The binder covered a surface made mostly of loops, with a few helical residues, on a Uma2 family endonuclease from Moraxella bovis. Exposed aromatic and aliphatic side chains lay there alongside polar and charged ones.

Target sequence: MVFDKTDVKGDDIFATKPVIMFEILTHKNKHLLNAKFEHYQKIDTLQEYVLVDLNNPQILVYRKDNHWQKELLSFDDKLYLKSVDYTVKVADIYENIEF

Starting antibody Fv: VH: QVQLQESGPGLVKPSQTLSLTCTVSAYSITDGYNWNWIRQHPGKGLEWIGYINDDGDTNYNPSLKSRVTISRDTSKNQFSLKLSSVTAADTAVYYCARLGGFMGIDSWGQGTTLTVSS VL: DIQMTQSPSSLSASVGDRVTITCRASQNVYKFFAWYQQKPGKVPKPLIYSISHLASGVPSRFSGSGSGTDFTLTISSLQPEDVATYFCHQGLRFPQTFGAGTKLELK

In silico complex, binder last:
């Protein structure tokens, strides 16, 4: 989860004003995350929602500025987070996942 | 524990279509995972045929893609393999398997032997 | 296609021996790498996933290591029930591919 630069607070899963949310998509939580995503679209500060897929080597990105349409990033792509002007390799995201 | 069981004919004639069904119990095929077909040729290793995922999307081995269809029946919790225009080279043990990405294949079926013979 | 090259193709070892089996991928497969065990006359079963994580019920004498393209399966002290063929597997690139197998026998 990425917070507004001015609103960083400890280790809370959801800060008061999230800008970007990352969630890990597993075999157990896919339907839960679909339901949660509909609620997240109503969060005024949220600009990007990112699902890191543990079932397939791909990332799903949803952005407020394109009406939350699904964008698929393959393993060899780079993820550009427009809301914070930051780019990360998809492969590097997977290297930092711990079980 | 999830269980996978293959069913289908043991013998198929050349040029016919092989049809296999995997029945999945204790887990829904719509609740994540990729649902795979894998075969093991006599005296050879394992060959991935393809999968159907929990959303119904398919991915096939390019070497077999022109002859393969994987489909599902969610009401029976089953997924199926059709392999057309079989030859003796398609003789193998066919497995269905559940794949969880980072977790690898965590469940294999019991395997069913297909023999292609006139 | 990613070629998965296992070595050796077969080996014999005595009970109590340390056994090492290697797998080389033709490209980086990151952590999308697993080992499977197939005992004679049986179906394959999960052994190790994500390079080094033991599958459920796998004895602690098994371990996996490696990174990138070079991976190792180790049995610290061979037991009679470890007689099997061992396969490596990559799930990063399509088609998914397996090594040709390493047949392990008792001396």
């Amino acid at each position: 989860m990425v917070f507004d630069k001015t609103d960083v607070k400890g280790d809370d899963i959801f800060a008061t004003k999230p800008v970007i949310m990352f969630e890990i998509l597993t075999h157990k939580n896919k339907h839960l995350l679909n339901a949660k995503f509909e609620h997240y679209q109503k969060i005024d500060t949220l600009q990007e929602y990112v699902l890191v897929d543990l079932n397939n080597p791909q990332i799903l990105v949803y952005r407020k500025d394109n009406h939350w349409q699904k964008e698929l990033l393959s393993f060899d792509d780079k993820l550009y987070l427009k809301s914070v002007d930051y780019t990360v390799k998809v492969a590097d995201i997977y290297e930092n996942i711990e079980f | 524990q999830v269980q996978l069981q293959e069913s289908g004919p043991g013998l198929v004639k050349p040029s016919q279509t092989l049809s296999l069904t995997c029945t999945v119990s204790a887990y829904s095929i719509t609740d994540g995972y990729n649902w795979n077909w894998i075969r093991q040729h006599p005296g050879k290793g394992l060959e991935w045929i393809g999968y159907i995922n929990d959303d119904g999307d398919t991915n096939y081995n390019p070497s077999l893609k022109s002859r393969v269809t994987i489909s599902r029946d969610t009401s029976k919790n089953q997924f199926s393999l059709k392999l057309s225009s079989v030859t003796a080279a398609d003789t193998a043990v066919y497995y269905c398997a559940r794949l969880g990405g980072f977790m690898g294949i965590d469940s294999w079926g019991q395997g069913t032997t297909l023999t292609v013979s006139s | 296609d990613i070629q998965m090259t296992q070595s050796p193709s077969s080996l014999s070892a005595s009970v109590g021996d340390r056994v090492t089996i290697t797998c080389r991928a033709s490209q980086n497969v990151y952590k999308f790498f697993a080992w499977y065990q197939q005992k004679p006359g049986k179906v394959p079963k999960p052994l190790i996933y994500s390079i080094s994580h033991l599958a459920s019920g796998v004895p602690s004498r098994f371990s996996g290591s490696g990174s990138g393209t070079d991976f190792t399966l180790t049995i610290s002290s061979l037991q009679p029930e470890d007689v099997a063929t061992y396969f490596c597997h990559q799930g990063l690139r399509f088609p998914q591919t397996f090594g040709a197998g390493t047949k392990l026998e008792l001396k």

Binder residues carry the prefix H: (heavy chain) or L: (light chain), target residues carry none, and numbering is sequential along each chain. All structures and outcomes were computed, not measured experimentally.

Initially, H:Phe102 lay against Tyr94 and Phe99, while L:Tyr30, L:Phe32 and L:Leu92 gathered around Phe75. H:Asp54 and H:Asp55 formed salt bridges with Lys30, as did L:Arg93 with Asp76. Each mutant was built on, and compared with, the best design so far, termed the reference.

For L:F94Y, predicted affinity went up. The phenylalanine had made no lasting contact, whereas the tyrosine hydrogen-bonded to Asn56. The added hydroxyl probably let the same ring reach a polar partner. This mutant became the reference.

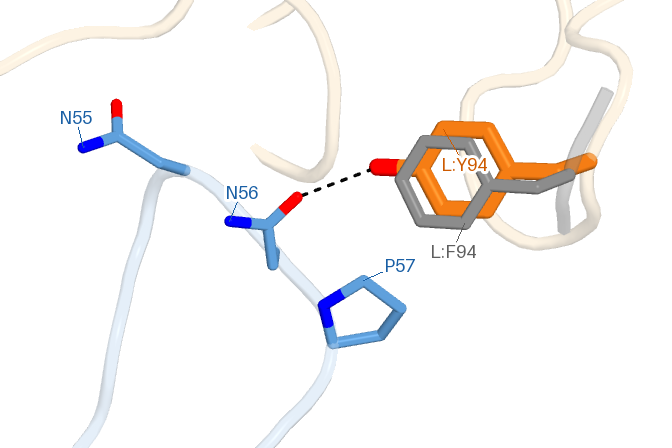
L:F94Y is shown near Asn55, Asn56 and Pro57, with the old side chain gray, the new one orange and target residues blue. Here and below, any dashes link polar atoms that lie close in one sampled model; some don't hold up in repeat predictions, and the text doesn't count them.

Put simply, L:A55R was predicted to make the binder hold the target more tightly. Neither residue at this CDR-L2 position engaged the target steadily, although H:Asn34 gained a hydrogen bond to the Asn55 backbone. Any benefit was presumably indirect. The swap was kept.

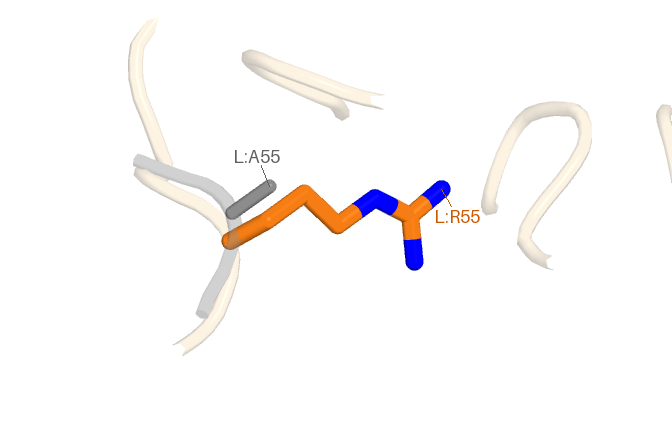
L:A55R is shown, with no target residue close enough to draw.

According to the prediction, the H:N34P, L:H53Y, L:G91A mutant bound about as well as the reference. Proline in CDR-H1 exchanged hydrogen bonds to Asn55 and Asn56 for packing against Asn55, L:Tyr53 added a hydrogen bond to the Phe99 backbone, and L:Ala91 grazed Pro57. Elsewhere, polar links to His27 and Lys30 were lost. Gains and losses apparently cancelled, and the reference stood.

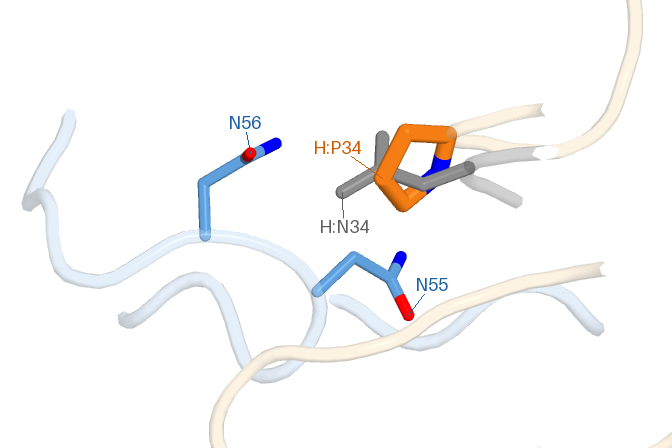
H:N34P is shown with Asn55 and Asn56.

With H:Y51I, H:G100A and H:G101S, modelled affinity was roughly retained. In CDR-H3, alanine rested on Asn55 and serine hydrogen-bonded to the backbone of Leu54 and Asn55. Isoleucine, however, could not replace the bond from H:Tyr51 to Asn56, and L:Tyr94 also released that residue. The swaps were not kept.

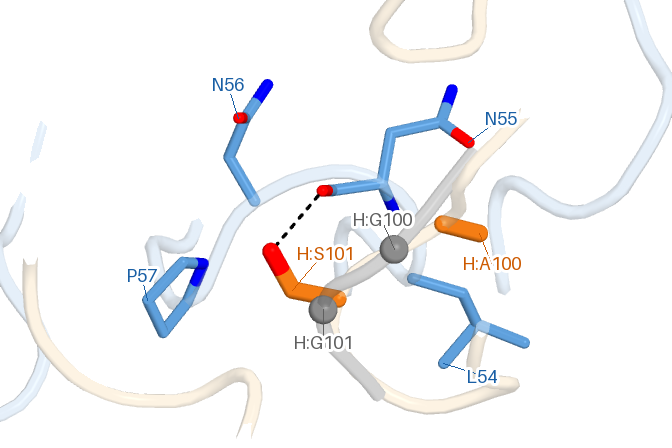
H:G101S and H:G100A are shown with Leu54, Asn55, Asn56 and Pro57.

For H:N34P with L:H53Y, predicted affinity was essentially flat. Proline again traded hydrogen bonding for packing at Asn55, and tyrosine again reached the Phe99 backbone. L:Lys31 gained a bond to the Ile97 backbone, while H:Asp55 lost its salt bridge to Lys30. The reference was unchanged.

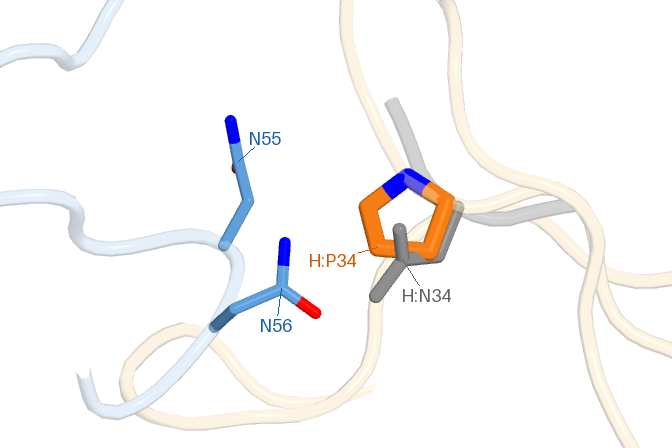
H:N34P is shown beside Asn55 and Asn56.

In short, H:M103F with L:H53N was expected to loosen binding. Phenylalanine kept the methionine's contacts with Leu54 and Phe99 and extended to Thr26 and His27, but H:Tyr33 lost its hydrogen bond to His27. The smaller L:Asn53 scarcely reached Phe99, where histidine had packed. Either swap could have been responsible, and both were dropped.

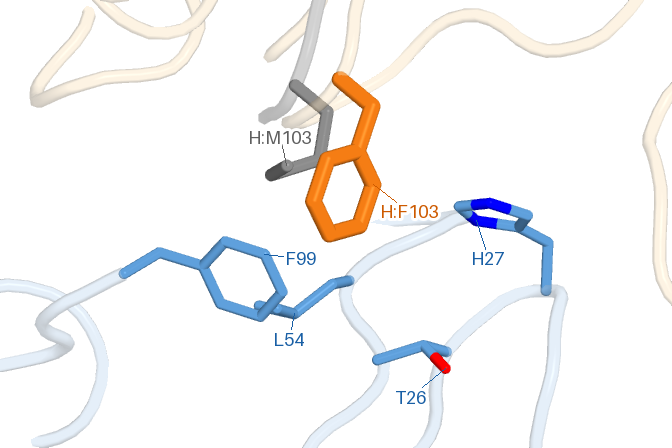
H:M103F is shown with Thr26, His27, Leu54 and Phe99.

According to the prediction, the L:G91A mutant bound far worse than the reference. Neither residue contacted the target consistently, yet packing was lost elsewhere at Leu54, Asn55 and Phe99. The contacts did not explain why this CDR-L3 swap had been tolerated alongside H:N34P and L:H53Y. It was discarded.

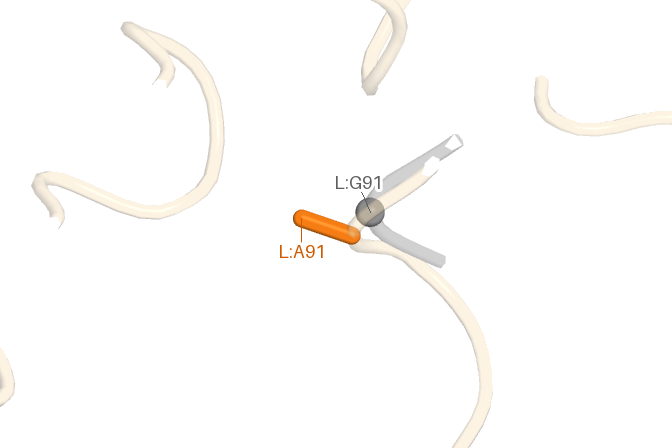
L:G91A is shown, with no target residue near enough to draw.

With L:L92Y, modelled affinity was greatly diminished. Leucine had nestled against Pro57 and Phe75, whereas the mutant could not be placed reliably on the target. A long, rigid ring may not have fitted there. Leucine was retained.

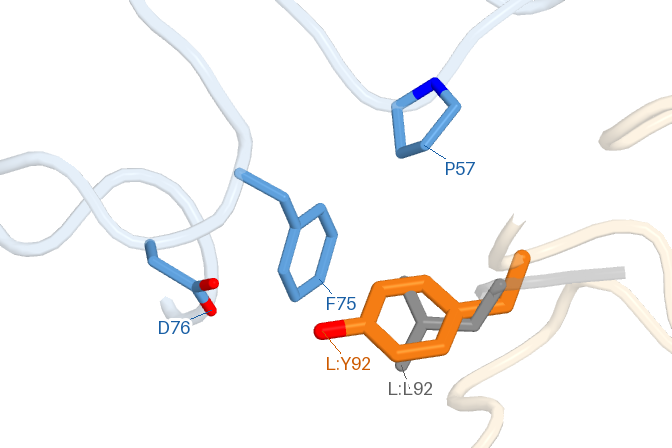
L:L92Y is shown with Pro57, Phe75 and Asp76.

For H:F102L, L:H53N and L:R93Y together, predicted affinity went down. H:Leu102 still met Ile97 and Phe99 but lost Tyr94 and Leu54, including the backbone hydrogen bond to the latter. L:Tyr93 replaced the Asp76 salt bridge with a hydrogen bond and packing, while L:Asn53 stayed against Phe99. Reduced hydrophobic coverage and the lost charge pair were both plausible causes. The reference stood.

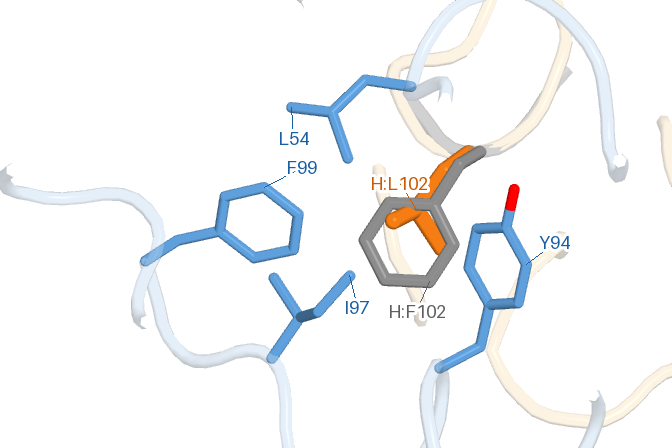
H:F102L is shown with Leu54, Tyr94, Ile97 and Phe99.

Put simply, H:N34P with H:L99G was predicted to tighten binding. Proline gave up the asparagine's hydrogen bonds and settled against Asn55, from which H:Gly99 largely withdrew. H:Tyr33 now leaned on Asn55, H:Gly101 bonded to its backbone and H:Asn53 bonded to Asn56, although the H:Asp55 salt bridge was lost. Removing the leucine may have let the loops close around Asn55, but neither swap was tested alone. The pair entered the reference.

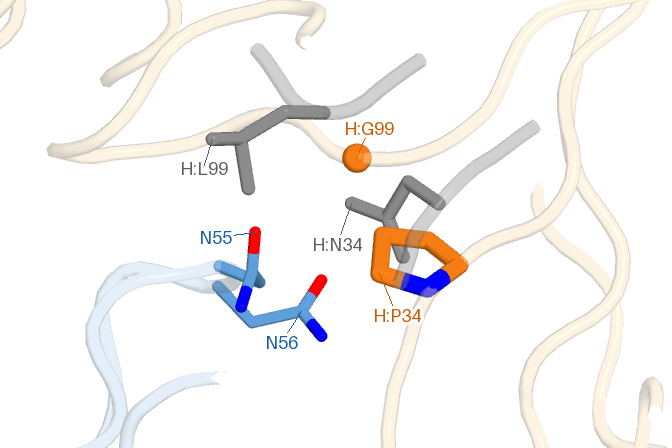
H:N34P and H:L99G are shown with Asn55 and Asn56.

By prediction, the H:M103F, L:H53L, L:L92Y mutant bound far worse than the reference and was rejected. The original residues had covered Leu54, Phe99, Pro57 and Phe75, and no dependable complex emerged without them. L:L92Y had done the same alone and may have sufficed here.

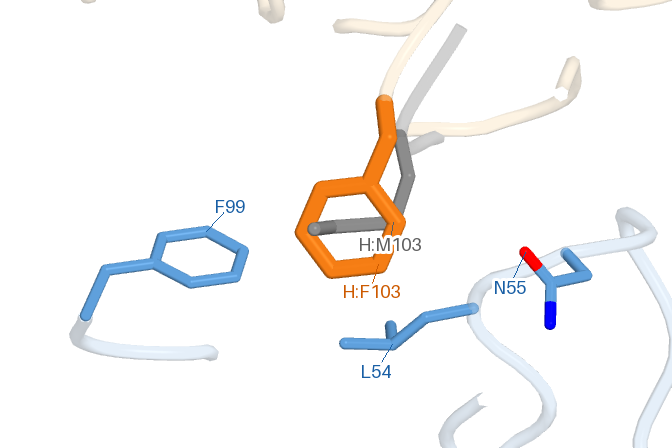
H:M103F is shown with Leu54, Asn55 and Phe99.

With H:Y33S, L:I51A and L:H53Y, modelled affinity improved. Serine surrendered the tyrosine's hydrogen bond and packing at His27, but H:Arg98 took over both roles, perhaps using the vacated space. L:Tyr53 lay against Phe99 as histidine had, L:Ala51 stayed off the target like the isoleucine before it, and L:Lys31 lost its bond to the Glu95 backbone. The contributions could not be separated, and all three swaps were carried forward.

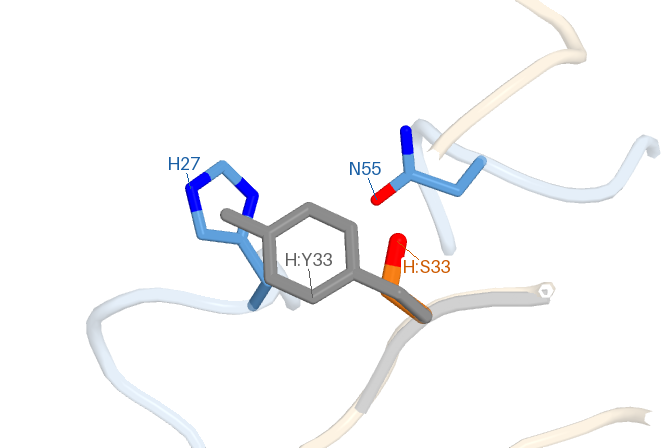
H:Y33S is shown with His27 and Asn55.

For H:G104S, predicted affinity fell sharply. This CDR-H3 glycine had only brushed Asn55, and serine found no stable partner. However, H:Pro34 lost its packing with Asn55, and hydrogen bonds from H:Tyr51 to Asn56 and H:Arg98 to His27 disappeared. Glycine probably allowed a loop shape that supported those contacts, and it was retained.

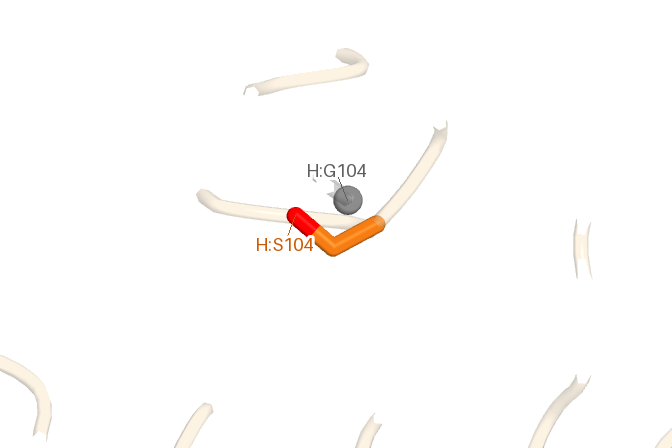
H:G104S is shown, with no target residue within drawing range.

In short, H:G101H was expected to leave binding much as before. Histidine spread over Asn55, Asn56 and Pro57, but CDR-H3 backbone hydrogen bonds to Leu54 and Asn55 were lost. The added packing, with new bonds elsewhere to the His27 and Glu95 backbones, apparently compensated. The swap was not adopted.

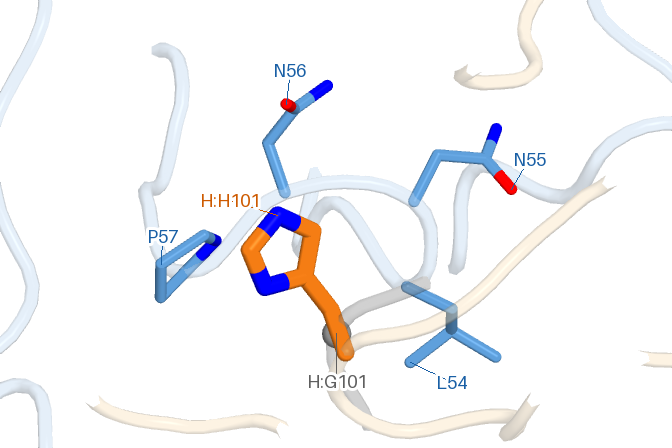
H:G101H is shown with Leu54, Asn55, Asn56 and Pro57.

According to the prediction, the H:F102I, L:F32I, L:L92D mutant bound far worse than the reference. The old side chains had covered the hydrophobic surface around Pro57, Phe75, Tyr94 and Phe99. The binder now sat differently, with H:Ile102 near Val61, L:Ile32 near Tyr80, and L:Asp92 paired with Arg63 and Lys82 but close to the like-charged Asp65. Removing rings and adding a charge probably spoiled the original fit. The mutant was discarded.

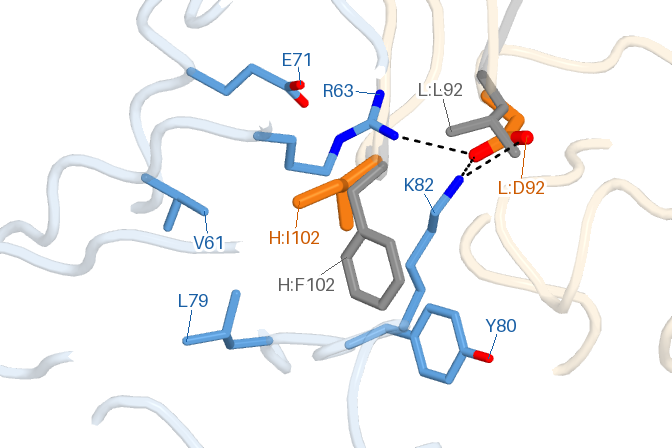
H:F102I and L:L92D are shown with Val61, Arg63, Glu71, Leu79, Tyr80 and Lys82, the old binder laid onto the new pose.

With H:D106Y, L:Y30G and L:Y53M, modelled affinity was diminished. H:Tyr106 pressed against His27, which aspartate had hardly reached, and bonded to Asn55, but H:Arg98 and H:Gly100 lost their respective bonds to those residues. L:Met53 preserved contact with Phe99, whereas L:Gly30 abandoned Phe75, Ala91 and Glu95, a likely cost that was not isolated. The reference stood.

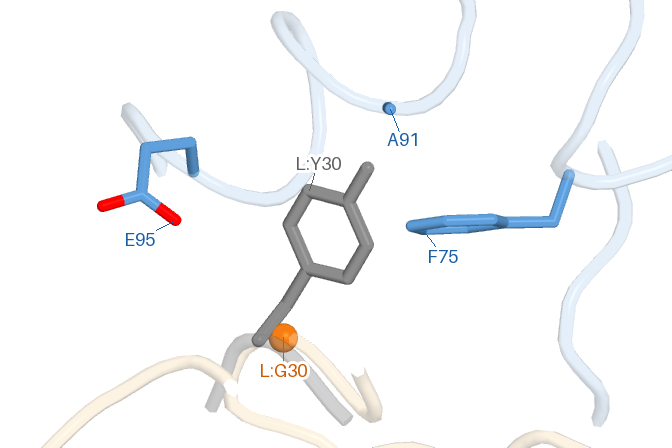
L:Y30G is shown with Phe75, Ala91 and Glu95.

For L:F32D, predicted affinity dropped steeply. This CDR-L1 phenylalanine had lain against Pro57, Phe75 and Tyr94, and the mutant yielded no trustworthy binding geometry. A short carboxylate, costly to strip of water, presumably suited those rings poorly. The swap was rejected.

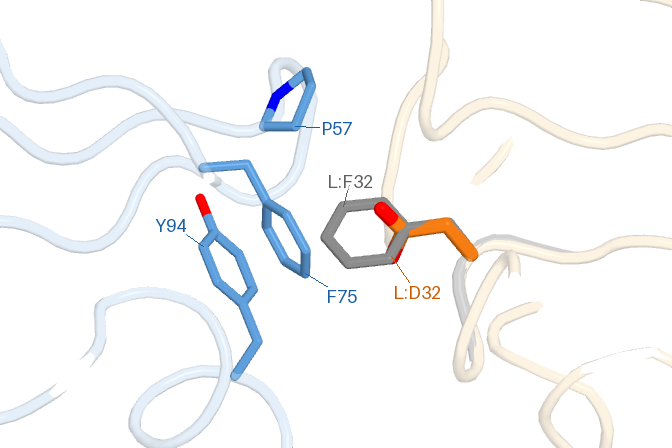
L:F32D is shown with Pro57, Phe75 and Tyr94, the mutant laid onto the earlier design's pose.

The best design overall combined H:Y33S, H:N34P, H:L99G, L:I51A, L:H53Y, L:A55R and L:F94Y. It was predicted to bind far better than the starting Fv, through a confidently modelled interface.

Final sequence: VH: QVQLQESGPGLVKPSQTLSLTCTVSAYSITDGSPWNWIRQHPGKGLEWIGYINDDGDTNYNPSLKSRVTISRDTSKNQFSLKLSSVTAADTAVYYCARGGGFMGIDSWGQGTTLTVSS VL: DIQMTQSPSSLSASVGDRVTITCRASQNVYKFFAWYQQKPGKVPKPLIYSASYLRSGVPSRFSGSGSGTDFTLTISSLQPEDVATYFCHQGLRYPQTFGAGTKLELK

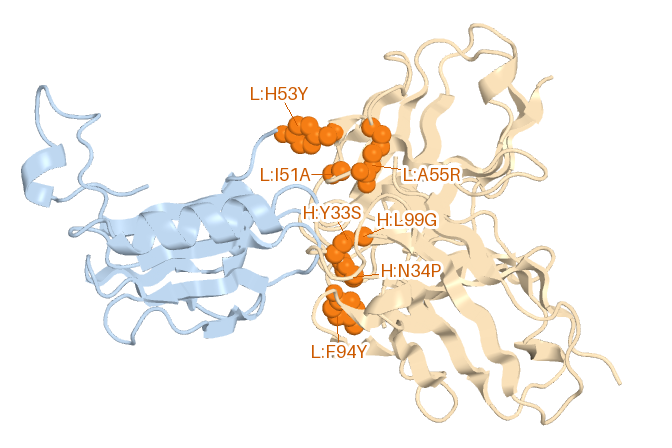
The whole final complex is shown with the target pale blue, the binder pale orange and side chains that differ from the start as orange spheres.

Overall, the predictions favored hydrophobic cover for the target's exposed rings. This came from aromatic H:Phe102 across Leu54, Tyr94, Ile97 and Phe99, from flexible H:Met103 with L:Tyr49 and L:Tyr53 at Phe99, and from aromatic L:Tyr30 and L:Phe32 with aliphatic L:Leu92 around Phe75. At the polar sites, they favored the hydroxyls of L:Tyr94 and H:Tyr51 at Asn56, H:Arg98 at His27, and complementary charges from H:Asp54 at Lys30 and L:Arg93 at Asp76. Compact H:Ser33, H:Pro34 and H:Gly99 accompanied a CDR-H3 backbone that hydrogen-bonded to Leu54 and Asn55. Many of these preferences rested on combined swaps or modelled contacts alone. The clearest changes to avoid were a bulky ring in place of L:Leu92, an acid in place of L:Phe32, and even a small side chain added on its own at H:Gly104 or L:Gly91.